Interviewer: The target is the maltose/galactoside acetyltransferase domain-containing protein from Tremella mesenterica: MSLPPLAPPLQESESSTELNLMITSQPYDPTDPYLLRLRHRGIDLVDRFNKILNTNDRMKMCQDIWIMGDDVRVMPGFIFEYGFNISFGESIYVGPRCTFIDVGKITIGSRTQIGANVQLYTPTHPLSPEERTPGYYFPLNDKENKESFRPEGSKPIVIGPDCWIGGGAIILPGVTIGAGCTVGAGAIVTKDVEPRCVVVGSPAKVIKRIKDDGSVVIVSKAGT

The starting minibinder is: MSALEELSEDFQKLARKAKERGDWNNAAQFAQHVVSNEATPEETREEFKELYEEALKKYLEQQ

Backbone model:
């Protein structure tokens, strides 16, 4: 299995096995040496990225962090985990203080505009505390071989082309937002959104649809 | 059309534009994105596998 495009090459004794499990939404071991090195690299990149005041210089630094087309601008205060799991199309704006936790893959389609303080969360963890901290909670897991334990997971986020993501929105793991959507400021998007919809609230619900001719229709429960 | 189908078409255009300009790194990376997208039609997937191989070869020759 090949490495993601901008992932640093393996060093001797490292393996890409856990990285590949992580980005394909399978349980993985977060203590893997390659993953540890990649997270430390991510911390360093985030620190350096956010100290570059000139936008053109900041985006030039990103050429080796994530794939992107022309005219991508990401404002300062930006937080990511690995960087190389993020893919941008072209003509994209990401407002200040956004957080893209790219343990799973994050893809942003062309011409999408993202407001300030938007959070994209791909990591997943077991809901039960027994599964998260098995060394503390004994016999519930009934495991004798801790080397096979993989407590972490991820689900990808996809935001299609031509979207407007309002400031303060939160997108949960595994959500796909179709092309031409508007997500209201502060919305918490917990489920996929069909193309050309306007969603608001927490949990986000469709309140309008945009027809192919560009006209806007308010969603009616009676007529569907 | 699904979000994944629209994303595949979006990145297909980006890969072709990058190739046309001789931007072999982006051409290879956008093509790989198309190939790995489950919604990409099989004939298109084969086309972009070839584009990926070509672009990667040219990129490495420039290193």
């Amino acid at each position: 299995m090949s490495l993601p495009p901008l992932a640093p090459p393996l060093q001797e004794s490292e393996s890409s096995t856990e990285l590949n499990l992580m980005i394909t939404s399978q349980p993985y071991d977060p203590t893997d040496p390659y993953l540890l090195r990649l997270r430390h690299r991510g911390i360093d990149l985030v620190d350096r990225f956010n100290k570059i005041l000139n936008t053109n210089d900041r985006m030039k630094m990103c050429q080796d962090i994530w794939i992107m087309g022309d005219d991508v601008r990401v404002m300062p205060g930006f937080i990511f985990e690995y960087g190389f799991n993020i893919s941008f199309g072209e003509s994209i704006y990401v407002g200040p203080r956004c957080t893209f936790i790219d343990v799973g893959k994050i893809t942003i389609g062309s011409r999408t505009q993202i407001g300030a303080n938007v959070q994209l969360y791909t990591p997943t963890h077991p809901l039960s505390p027994e599964e998260r901290t098995p060394g503390y909670y004994f016999p519930l897991n009934d495991k004798e071989n801790k080397e096979s334990f993989r407590p972490e997971g991820s689900k990808p986020i996809v935001i299609g082309p031509d979207c407007w993501i309002g400031g303060g929105a939160i997108i949960l793991p595994g959500v796909t937002i179709g092309a031409g959507c508007t997500v209201g400021a502060g919305a918490i998007v917990t489920k996929d959104v069909e193309p050309r919809c306007v969603v608001v609230g927490s949990p986000a619900k469709v309140i309008k649809r945009i027809k192919d001719d560009g006209s806007v229709v308010i969603v009616s429960k009676a007529g569907t | 059309m699904s979000a994944l189908e629209e994303l595949s078409e979006d990145f297909q255009k980006l890969a072709r534009k990058a190739k046309e300009r001789g931007d072999w790194n982006n051409a290879a990376q956008f093509a790989q994105h198309v190939v790995s997208n489950e919604a990409t039609p099989e004939e298109t997937r084969e086309e972009f596998k070839e584009l990926y191989e070509e672009a990667l070869k040219k990129y490495l020759e420039q290193q």

Designer: Every structure and every effect on binding here comes from computation rather than experiment.

Interviewer: Binder H33, in helix 2, only grazes target I67, S87 and T107. Briefly, what does H33->Q do to binding?

Designer: It is predicted to impair it. The mutant has no reliable pose, and such light contacts don't explain the loss.

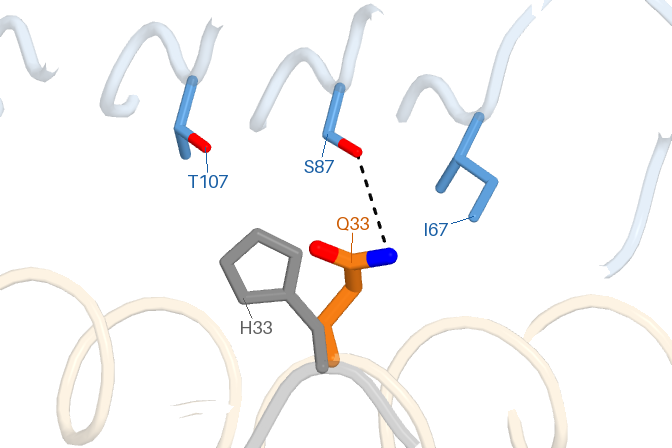
H33->Q beside target I67, S87 and T107, with the old side chain gray, the new one orange and target residues blue. In every panel, a dashed line is a polar contact in that particular model; only those that persist from model to model count as bonds in the text.

Interviewer: Binder L7, in helix 1, rests against target T107. Predict the consequence of L7->I for target engagement.

Designer: Much stronger predicted engagement, so this becomes the parent. I7 touches both T107 and V158 on the target's strands, perhaps because branching nearer the backbone fits that surface better. Binder F11 also gains target F88, binder K17 forms a salt bridge with target D70, and binder N26 hydrogen-bonds to the backbone of target M68.

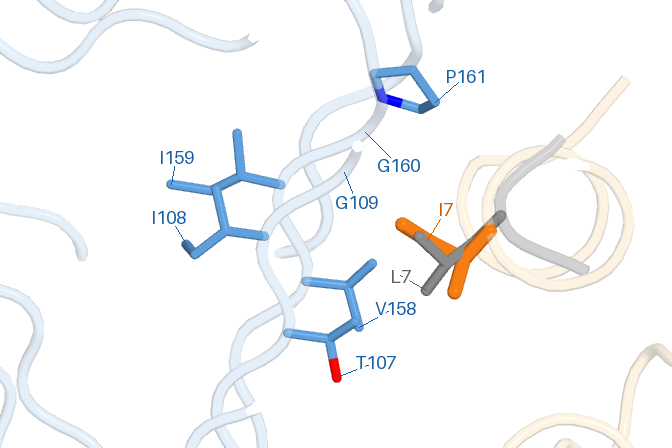
L7->I among target T107, I108, V158 and I159.

Interviewer: Binder H33 now hydrogen-bonds to target T107. Say we engineer in H33->N: gain, loss, or no real change?

Designer: A large computed loss. N33 bonds to target S87 and K105 instead, and binder N26 loses its backbone bond. Since both amides fare poorly, the histidine ring's shape may matter.

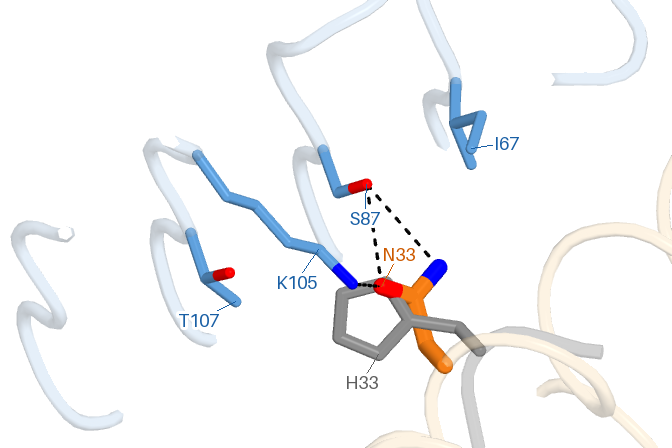
H33->N with target I67, S87, K105 and T107.

Interviewer: Binder F11 lies against target S87, F88, G89 and T107, binder K13 has no steady partner, and binder Q29 touches target P5 and I67. How does F11->H + K13->R + Q29->R affect binding?

Designer: It sharply impairs predicted binding. H11 only brushes target S87 and T107. R13 pairs with target E90 and bonds to S110, though near the positive R111, while R29 meets target L6, I67 and the Q63 backbone. Binder N26 and H33 lose their hydrogen bonds. Lost packing at position 11 is a plausible cause, but the changes aren't separated.

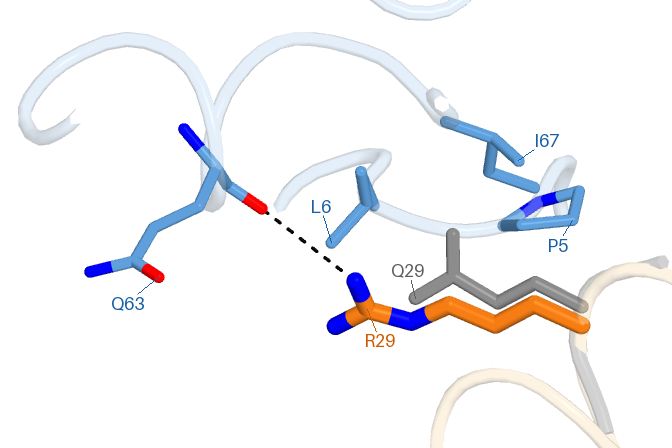
Q29->R with target P5, L6, Q63 and I67.

Interviewer: Take that same binder phenylalanine on the target's strands. What would F11->Y alone mean for engagement?

Designer: Predicted engagement is about the same, and the parent stays. Y11 keeps the packing and adds hydrogen bonds to target S87 and the backbones of S87, G89 and I108. They may only repay the cost of stripping water from the hydroxyl.

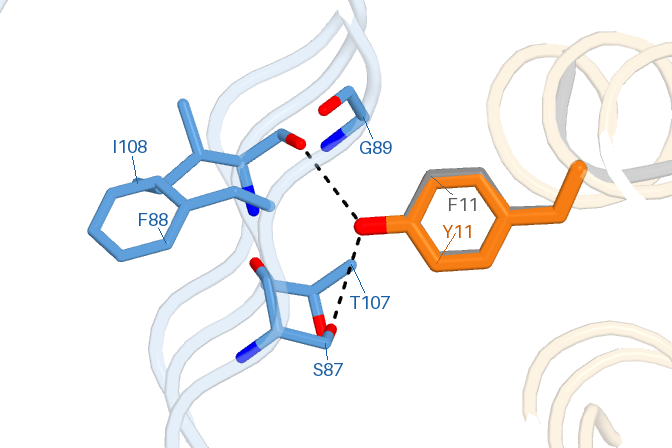
F11->Y with target S87, F88, G89, T107 and I108.

Interviewer: Binder F30, in helix 2, covers target loop residues I67, M68 and G69. With F30->V, gain, loss or neither?

Designer: A predicted loss. V30 just skims target I67, so valine seems too short to cover the loop. Binder A3 picks up target T176, but binder K17 loses target D70.

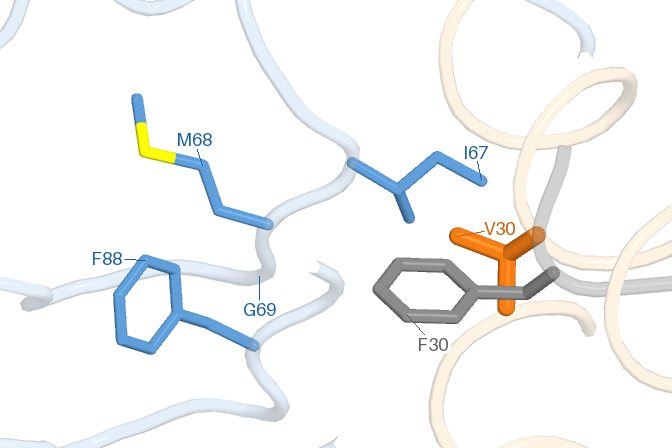
F30->V with target I67, M68, G69 and F88.

Interviewer: Binder R21 forms a salt bridge with target D70, while binder Q29 and F30 share target I67. Briefly, R21->K + Q29->S + F30->L and binding?

Designer: The prediction is a severe impairment. K21 and S29 keep their partners, but L30 lets go of target M68 and G69, and binder K17 again loses target D70. The missing ring may be responsible, though it isn't isolated here.

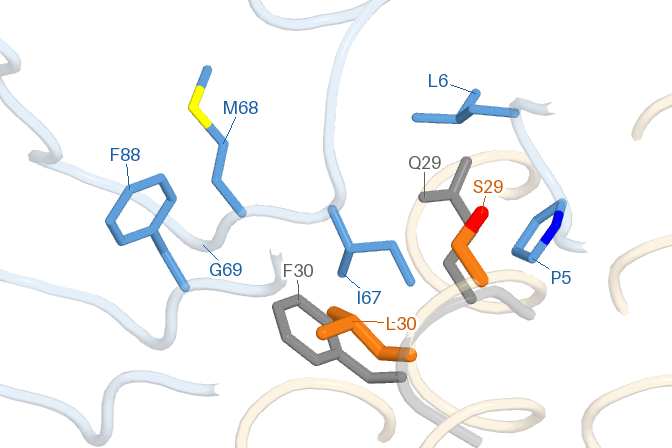
Q29->S + F30->L with target P5, I67, M68 and G69.

Interviewer: Binder A3 lightly touches target V158 and T176 to G178, binder F11 sits on the strands, and binder K17 bridges target D70 and E90. Predict engagement for A3->L + F11->L + K17->Q.

Designer: I expect it to be far weaker, and no dependable pose emerges. Removing an aromatic ring and a positive charge while adding bulk could hurt in several ways.

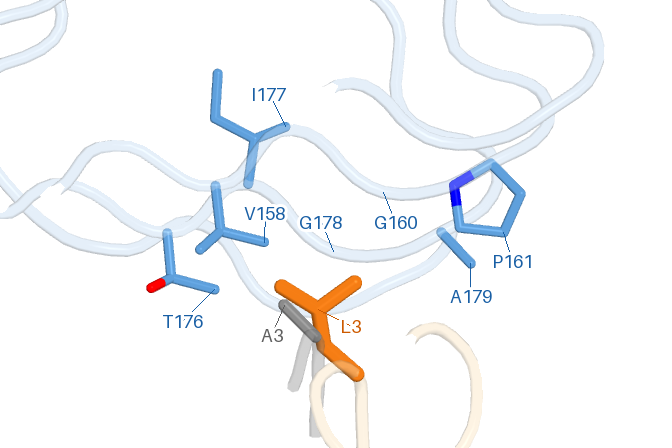
A3->L with target V158, T176, I177 and G178.

Interviewer: Suppose we make only A3->K, at that lightly touching spot in helix 1. Gain, loss or no real change?

Designer: A large predicted loss. Yet K3 lies along target T176, G178 and P195 and forms salt bridges with D192 and E194. Binder F11 loses target F88, so the longer side chain may shift the helix, but the contacts don't clearly explain the result.

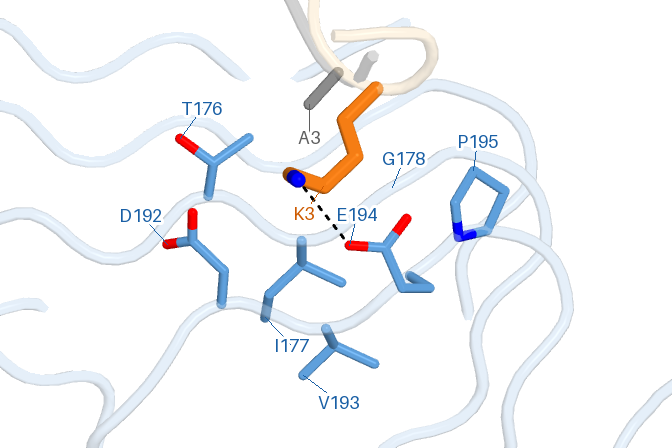
A3->K with target T176, G178, D192, E194 and P195.

Interviewer: Binder D10 hydrogen-bonds to target S110, through both side chain and backbone, and touches P161. Binder F11 and L14 share target G89, with the leucine also reaching E90. What does D10->E + F11->Y + L14->A do to binding?

Designer: It greatly impairs modelled binding, leaving the pose uncertain. Tyrosine alone is tolerated, which points toward the longer acid, the trimmed leucine or the combination.

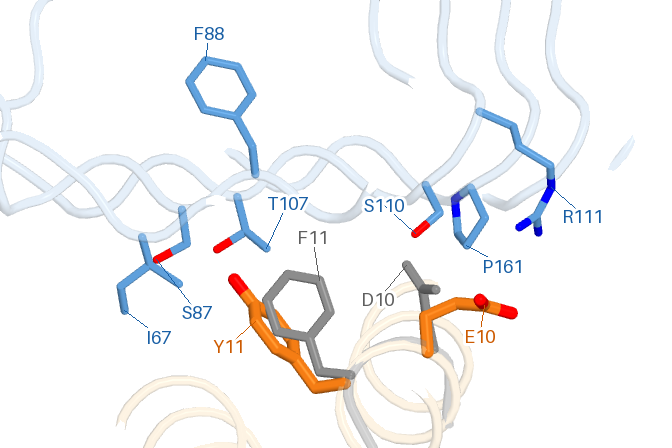
D10->E + F11->Y laid onto the parent's pose, with target S87, F88, T107, S110 and P161.

Interviewer: Binder Q29 rests on target P5 and I67. What follows for engagement from Q29->E?

Designer: Much weaker engagement is predicted. E29 keeps only target I67, and the binder loses its K17 bridge to target D70 and its N26 backbone bond. The shape hardly differs, so a negative charge probably suits this nonpolar patch poorly.

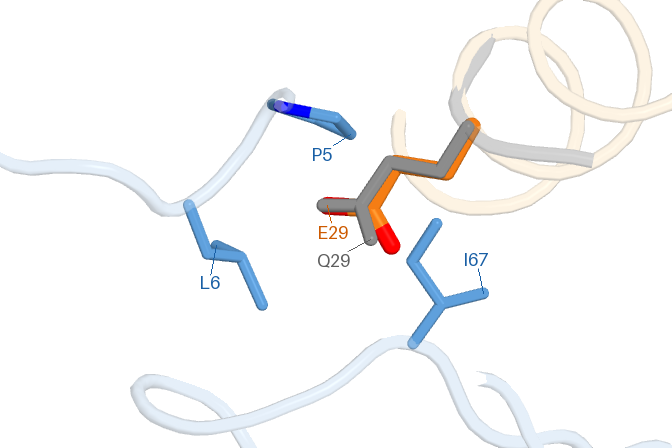
Q29->E with target P5, L6 and I67.

Interviewer: Binder K17, in helix 1, pairs with target D70 and E90. Say we introduce K17->E: gain, loss or neither?

Designer: A heavy computed loss. Both bridges vanish, as does binder N26's backbone bond, and E17 sits near target E90. Repulsion replacing attraction is the likely reason.

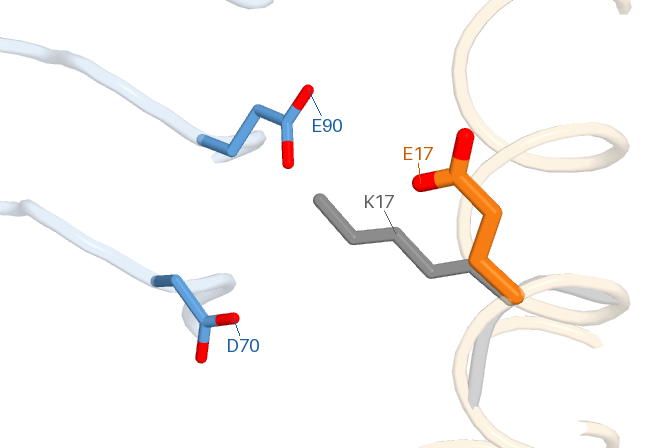
K17->E with target D70 and E90.

Interviewer: Back to binder F11, spanning target S87 to G89 and T107. Briefly, F11->I and binding?

Designer: Predicted binding falls steeply, with no trustworthy pose. Isoleucine is hydrophobic too, so the site appears to need the broad, flat ring that phenylalanine and tyrosine share.

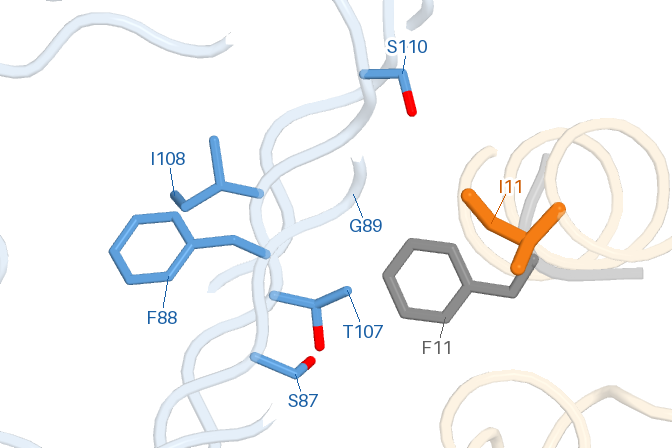
F11->I with target S87, F88, G89 and T107.

Interviewer: Binder D10 holds target S110, binder N26 bonds to the target's M68 backbone, and binder Q29 touches target P5 and I67. Predict engagement for D10->L + N26->G + Q29->I.

Designer: Far weaker, by prediction, and without a settled pose. Neither leucine nor glycine can supply those side-chain hydrogen bonds, a likely cost, though no single change can be blamed.

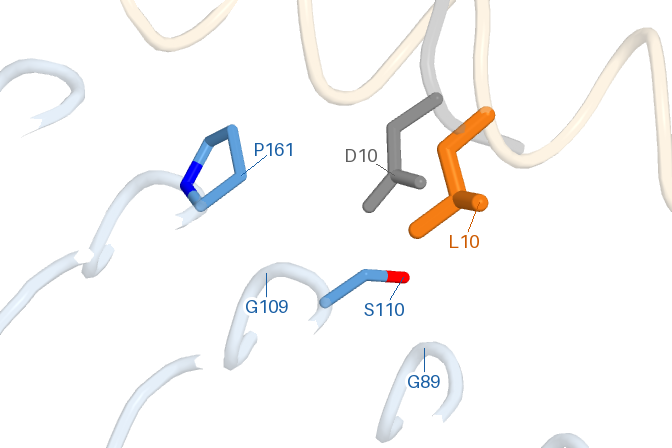
D10->L with target G89, G109, S110 and P161.

Interviewer: Binder M1, at the chain's tip, grazes target P195, while binder D10 and Q29 have those same partners. With M1->I + D10->Y + Q29->L, gain, loss or no real change?

Designer: A large modelled loss, with the binder's placement unclear. Tyrosine may be too bulky where aspartate meets target S110, but the other changes could contribute.

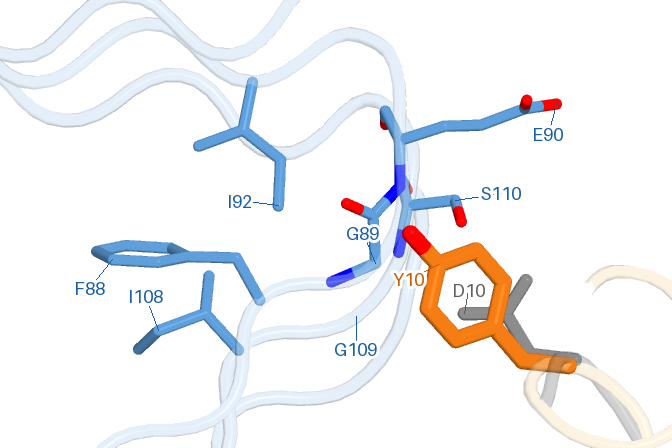
D10->Y laid onto the parent's pose, with target G89, E90, G109 and S110.

Interviewer: Binder K13 in helix 1 and D23 in the following loop lack steady partners, and binder Q29 touches target P5 and I67. How does K13->R + D23->K + Q29->R affect binding?

Designer: It improves predicted binding, making this the parent. R13 bridges to target E90 despite nearby R111, and K23 bridges to target D70. R29 lies across target L3, L6 and I67 and bonds to the P4 backbone, while binder A28, L56 and Y59 gather around target L3. In exchange, binder L4, K17 and N26 lose target V158, D70 and M68, respectively.

Better charge matching and a grip on the target's N-terminus probably help, though no change earns the credit alone. Both arginines also appear in the F11->H mutant, which suggests the histidine is the liability there, unless K23 makes the difference.

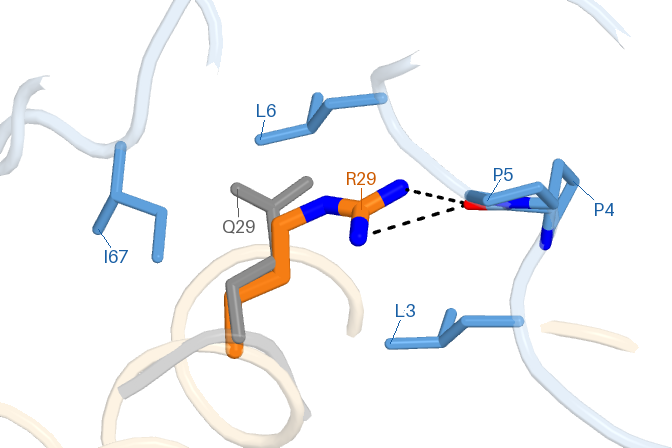
Q29->R with target L3, P4, P5, L6 and I67.

Interviewer: Which design is best overall?

Designer: The one carrying L7->I + K13->R + D23->K + Q29->R, predicted to bind far better than the start, with a confidently modelled interface: MSALEEISEDFQRLARKAKERGKWNNAARFAQHVVSNEATPEETREEFKELYEEALKKYLEQQ

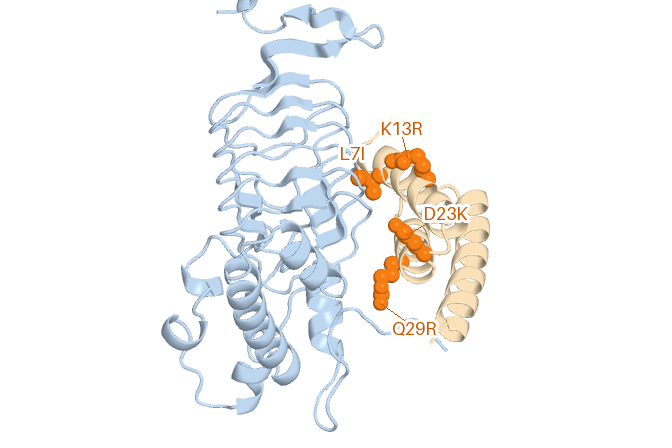
The final complex, with the target pale blue, the binder pale orange and side chains that differ from the start as orange spheres.

Interviewer: What does this target want from a binder?

Designer: On helix 1, the predictions favor isoleucine at 7 against target T107 and V158, and phenylalanine or tyrosine at 11 over target S87 to G89. They also support keeping binder D10 against target S110 and binder L14 against target G89 and E90, though that evidence comes from combined changes.

The target's acidic D70 and E90 favor positive partners, most clearly at binder 17, with 13, 21 and 23 also forming salt bridges. On helix 2, the favored set is phenylalanine at 30 over the target's I67 loop, histidine at 33, and arginine at 29, which joins helix 3 around target L3.

The predictions disfavor acids at binder 17 or 29, smaller side chains at 11 or 30, amides at 33 and lysine at 3. Extra hydrogen bonds or salt bridges alone don't guarantee better predicted binding.